# Varying a nanobody against the endonuclease YokF

The target was the SPBc2 prophage-derived endonuclease YokF from Alphaproteobacteria, possibly a single domain of it.

Target sequence: MTSHIVVAVYLCAATCQPQQLRVWDGDSFLIGMKHGSERVRVLGLDTAEIDGKCSYEIQMAKKAKRRLAELANGQRIQILRNGKDKYGRTLARVLVNGNDVSQILINEGLARPWHGHREPWC

Starting nanobody, numbered sequentially along the chain: QVQLQESGGGLVQAGGSLRLSCAASGRTFNINSMGWYRQAPGKERELVATIMIAGFTKYADSVRGRFTIARDNAKNTVYLQMNSLNPEDTAVYYCNAQLLDLELEELVDYWGQGTQVTVSS

All structures and effects on binding were estimated by computation, and none was tested experimentally.

## 1. F56V/E103D

In the binder's CDR2, F56 lay against target Y10, C16 and R76, while E103 in CDR3 formed a salt bridge with target R66. Tighter binding was computed for F56V/E103D, which became the parent, the design to build on.

V56 kept Y10 and D103 kept the bridge. Binder A54 and L102 gained backbone hydrogen bonds to target R76 and R66, respectively, so the smaller side chains may have let both loops settle closer.

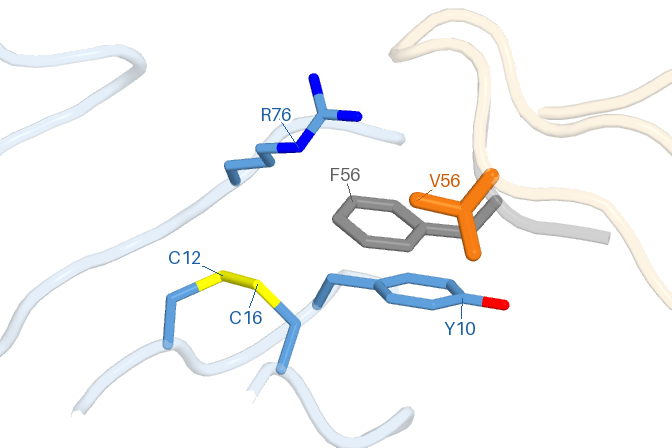
F56V near target Y10, C12, C16 and R76, with the old side chain gray, the new one orange and target residues blue. Throughout, dashed lines are the polar contacts of just the one model drawn; the description keeps to bonds found in a majority of the models.

## 2. N30R/V56I

Binder N30, in CDR1, made a backbone hydrogen bond with target N73, and V56 touched target Y10. With N30R/V56I introduced, binding was predicted to weaken greatly.

No reliable complex emerged. The long, charged arginine seemed a likelier cause than isoleucine's extra carbon, but neither was tried alone.

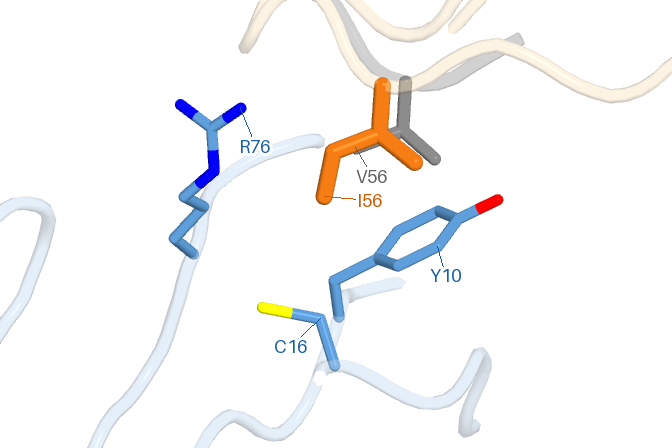
V56I beside target Y10, C16 and R76.

## 3. A54L/D103G

Binder A54 touched target Q75 and made backbone hydrogen bonds to G74 and R76; D103 paired with target R66. For A54L/D103G, the prediction was much weaker binding than the parent's.

Its placement was uncertain. Leucine may have crowded a close backbone approach, while glycine removed the charge needed for the salt bridge.

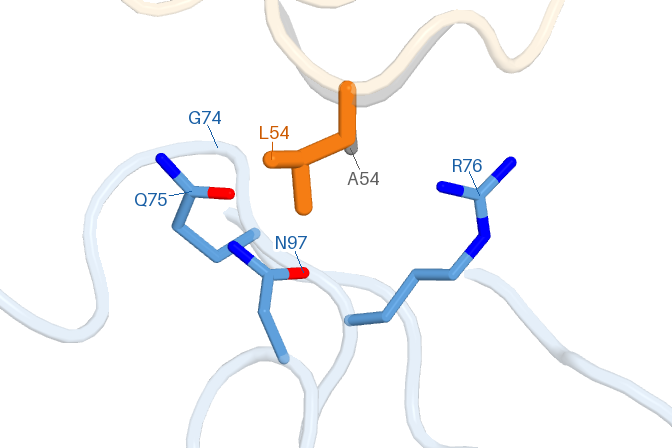
A54L, overlaid on the parent's pose, with target G74, Q75, R76 and N97.

## 4. N30V/L102N

Binder N30 bonded to target N73. L102 rested against R66 and E70 on a target helix, with a backbone hydrogen bond to R66. Between N30V/L102N and the parent, the predicted advantage went heavily to the parent.

No dependable pose was found. Leucine can cover the carbon stems of charged residues, a job for which polar asparagine is poorly suited, though N30V may also have contributed.

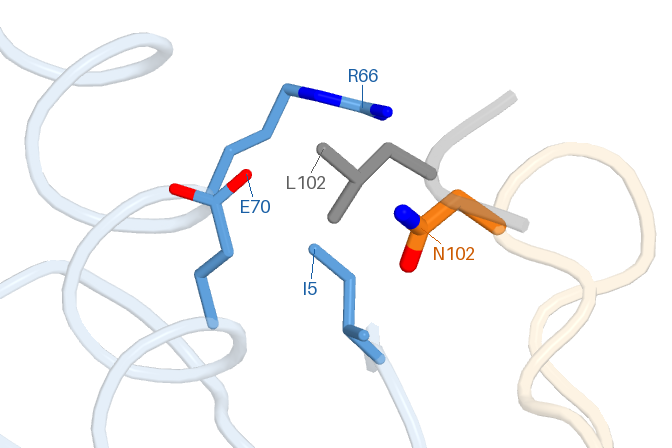
L102N with target I5, R66 and E70.

## 5. M52W/L107V

Binder M52, in CDR2, touched target A8, V9 and G74, and L107, in CDR3, touched A8. Weaker binding was computed for M52W/L107V.

W52 added target Y10, and V107 shifted to V7. However, binder N32 lost its hydrogen bond to the target's A8 backbone, and E105 lost its salt bridge with target K65. The new packing probably did not repay these polar losses.

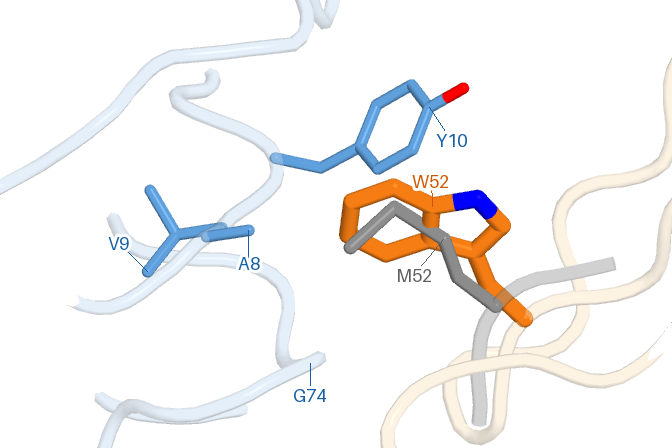
M52W with target A8, V9, Y10 and G74.

## 6. L102F/D103R/L107R

In CDR3, L102 covered target R66 and E70, D103 paired with R66, and L107 touched A8. Introducing L102F/D103R/L107R was predicted to weaken binding sharply.

The model could not place this variant reliably. An arginine at 103 would face a like charge in target R66, a plausible source of repulsion, although the added bulk at 102 or charge at 107 could also have mattered.

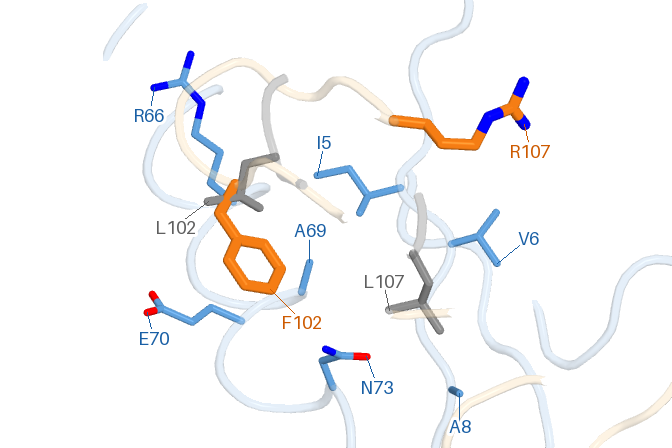
L102F and L107R with target I5, V6, A8, R66, A69, E70 and N73.

## 7. N32L/I53V/L100F

Binder N32, in CDR1, hydrogen-bonded to target N73 and the A8 backbone. I53, in CDR2, touched target G74, and L100, in CDR3, sat among target V7, A69 and N73. The prediction for N32L/I53V/L100F was far below the parent's binding.

No convincing complex formed. Leucine cannot make asparagine's side-chain hydrogen bonds, and phenylalanine may have fitted poorly between the target's strand and helix.

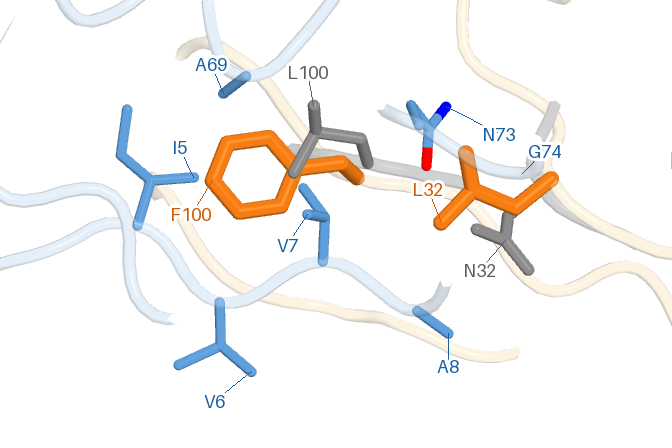
L100F and N32L, overlaid on the parent's pose, with target I5, V6, V7, A8, A69, N73 and G74.

## 8. N30H/N32S/L100F

Binder N30, N32 and L100 all met target N73; N32 also reached A8, and L100 reached V7 and A69. Against N30H/N32S/L100F, the parent held a large predicted advantage.

The pose was again unresolved. L100F was shared with the previous variant, but altering so much around N73 left the cause open.

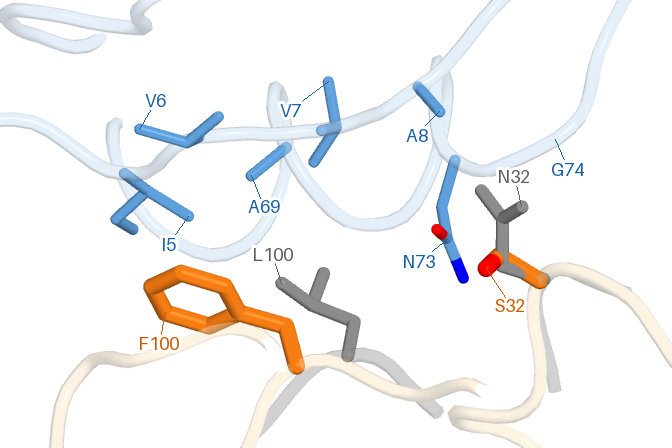
L100F and N32S, superimposed on the parent's pose, with target I5, V6, V7, A8, A69, N73 and G74.

## 9. L100F/L102I

These binder leucines lined the target helix, L100 at A69 and N73 and L102 at R66 and E70. Much weaker binding was computed for L100F/L102I.

No trustworthy pose resulted, even though both positions stayed hydrophobic. Shape therefore seemed to matter: phenylalanine is larger and more rigid than leucine, and isoleucine branches closer to the backbone.

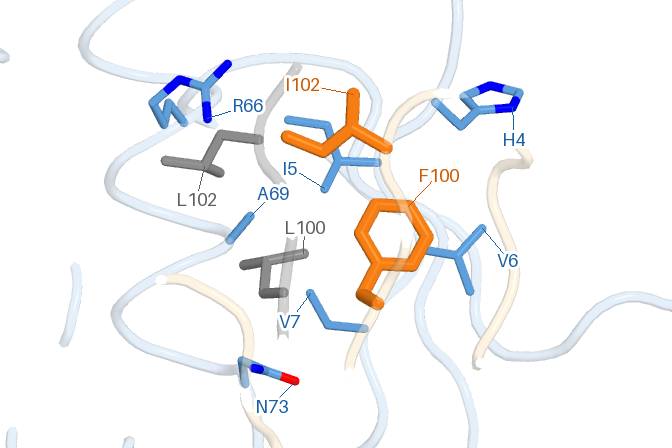
L100F and L102I with target H4, I5, V6, V7, R66, A69 and N73.

## 10. A54G/Q98R

Binder A54 touched target Q75 and bonded through its backbone to G74 and R76, while Q98, in CDR3, had no persistent target contact. With A54G/Q98R, binding was predicted to improve, and this became the parent.

G54 gave up Q75 but kept the hydrogen bonds, and binder I31 gained a backbone hydrogen bond to target N73. Glycine may have eased the close approach. R98 made no steady contact either, so the contacts did not explain any part it played.

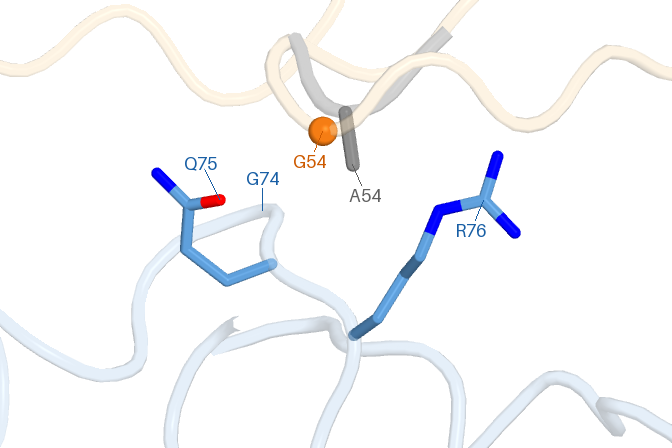
A54G with target G74, Q75 and R76.

## 11. N32S/V56Y

Binder N32 bonded to target A8 and N73, and V56 now touched target Y10 and R76. N32S/V56Y left predicted binding about unchanged, so the parent stayed.

S32 kept the N73 bond but lost A8. Y56 spread over target Y10, C16 and P18, and binder G54 traded its bond to R76 for one to Y10. Gains and losses apparently balanced, and serine at 32 was tolerated in this setting.

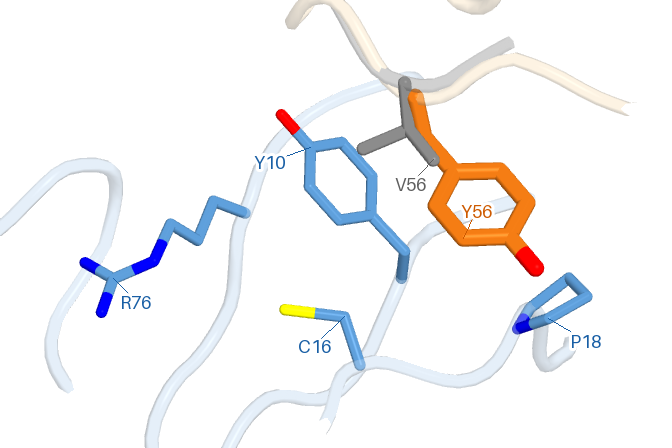
V56Y with target Y10, C16, P18 and R76.

## 12. N32E/E105W

Binder N32 bonded to target A8 and N73. E105, in CDR3, hydrogen-bonded to target S3 and the V6 backbone, lay against H4 and I5, and formed a salt bridge with K65. Compared with N32E/E105W, the parent was far ahead in predicted binding.

The variant found no reliable placement. Tryptophan could not preserve the salt bridge, and glutamate lacks asparagine's side-chain hydrogen-bond donor; either loss could have been responsible.

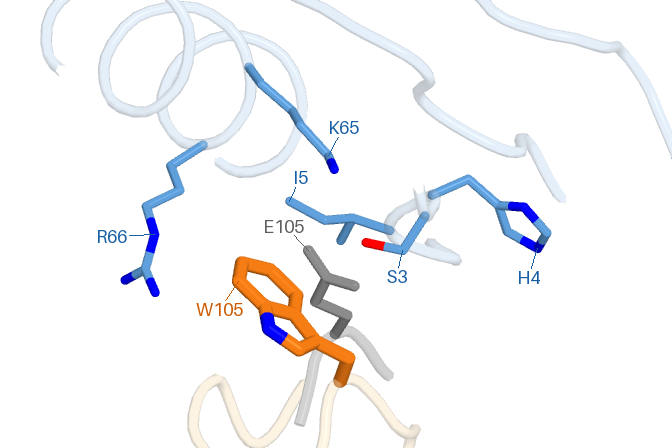
E105W, overlaid on the parent's pose, with target S3, H4, I5, K65 and R66.

## 13. M52F/I53A/E106G

Binder M52 touched target A8, V9, Y10 and G74, I53 touched G74, and E106, in CDR3, only grazed target V6. Tighter binding was computed for M52F/I53A/E106G, which became the parent.

F52 narrowed its contact to target Y10, a suitable partner for an aromatic ring. A53 gained a backbone hydrogen bond with G74, perhaps because less bulk let the chains approach. Binder L100 gained target E70, I31 lost its bond to N73, and G106 stayed peripheral. No single change could be credited.

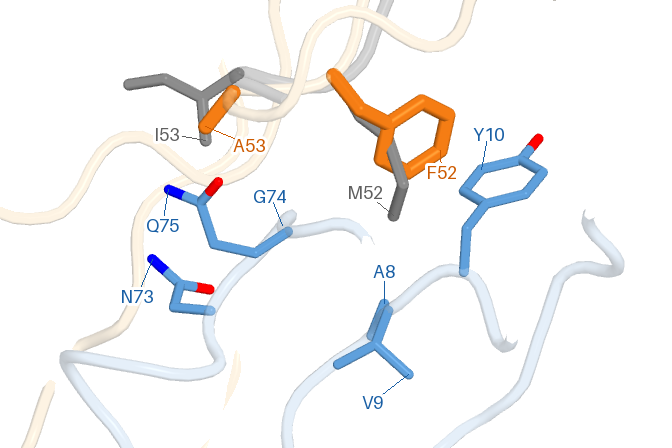
M52F and I53A with target A8, V9, Y10, N73, G74 and Q75.

## 14. N32Q/G106P

Binder N32 still linked target A8 and N73, while G106 brushed V6. Introducing N32Q/G106P was predicted to weaken binding greatly.

No credible pose emerged. Glutamine's longer reach may have misplaced the amide, or proline may have distorted CDR3 next to binder E105 and its backbone bond with target V6.

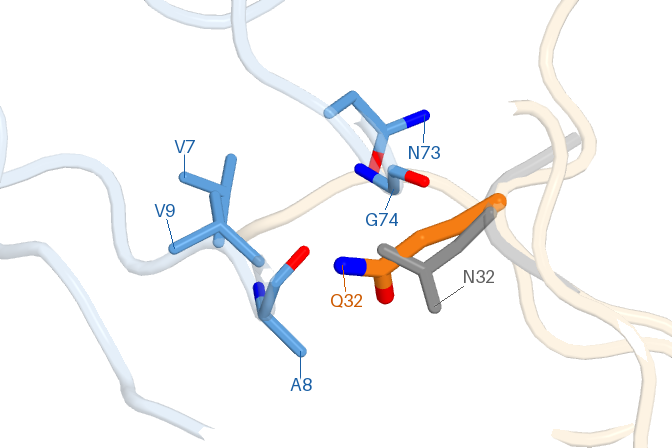
N32Q, superimposed on the parent's pose, with target V7, A8, V9, N73 and G74.

## 15. L102P/D103A/G106R

Binder L102 and D103 both engaged target R66, and G106 lay at the edge of V6. For L102P/D103A/G106R, predicted binding fell far short of the parent's.

The complex was poorly determined. Alanine removed the salt bridge, and proline restricted the backbone where it had bonded to R66, probably undermining the hold on the helix. The role of R106 was unclear.

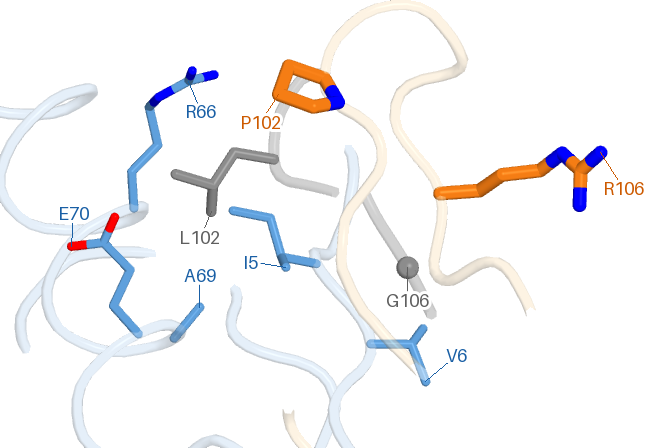
L102P and G106R, overlaid on the parent's pose, with target I5, V6, R66, A69 and E70.

## 16. F52W/L100M

Binder F52 touched target Y10, and L100 sat among target V7, A69, E70 and N73. F52W/L100M tied with the parent in predicted binding and was not kept.

W52 added target A8, V9, P18 and G74, and M100 added I5. Meanwhile, binder N30 lost a hydrogen bond that it made to target E70 in the parent, and N32 no longer rested against N73. Broader packing apparently offset the loosening of CDR1. Flexible methionine seemed to fit where phenylalanine had not.

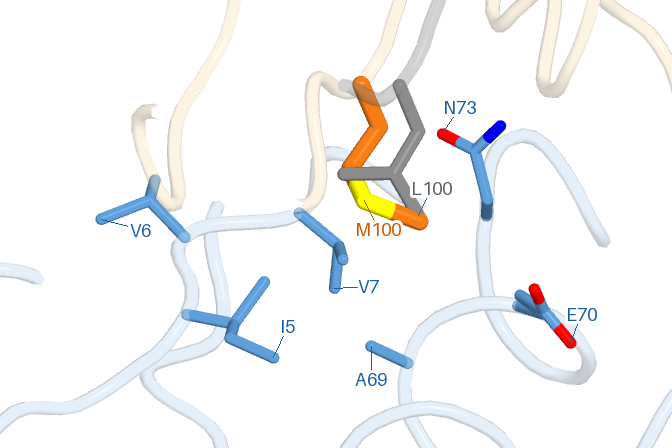
L100M with target I5, V6, V7, A69, E70 and N73.

## 17. F52L/L102V

Binder F52 touched target Y10, while L102 covered R66 and E70 and bonded to R66 through its backbone. Much weaker binding was computed for F52L/L102V.

L52 touched Y10 and G74. V102 kept its neighbors but lost the backbone bond, and binder N30 and A53 lost their bonds to target E70 and G74, respectively. The smaller side chains may have shifted the loops enough to disrupt this network.

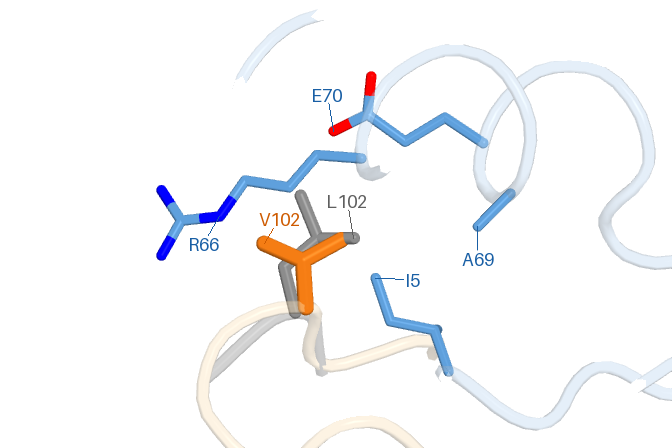
L102V with target I5, R66, A69 and E70.

## The best design

Variant 13 was the best overall, with a confidently modeled interface and far better predicted binding than the start. It carried M52F/I53A/A54G/F56V/Q98R/E103D/E106G.

Final sequence: QVQLQESGGGLVQAGGSLRLSCAASGRTFNINSMGWYRQAPGKERELVATIFAGGVTKYADSVRGRFTIARDNAKNTVYLQMNSLNPEDTAVYYCNARLLDLDLEGLVDYWGQGTQVTVSS

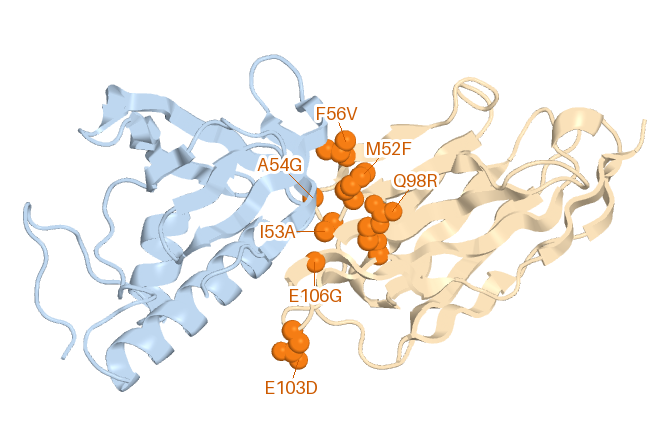
The final complex, with the target pale blue, the binder pale orange and side chains that differ from the start as orange spheres.

## What this target wants from a binder

Because changes always came in groups, each preference is an inference. In CDR1, the predictions favor asparagines at 30 and 32, hydrogen-bonding to target E70, N73 and the A8 backbone, though serine at 32 was tolerated once. In CDR2, they favor phenylalanine at 52 and valine at 56 against target Y10, with small residues at 53 and 54 whose backbones can reach G74 and R76. Larger aromatics at 52 or 56 added contacts without a predicted gain.

In CDR3, the predictions favor leucine, or possibly methionine, at 100 between target V7 and the helix, leucine at 102 over R66 and E70, and leucine at 107 against A8. Acidic D103 and E105 complement target R66 and K65. The predictions argue against phenylalanine at 100, bulk at 54, replacing N30 or L102, and removing either of those negative charges.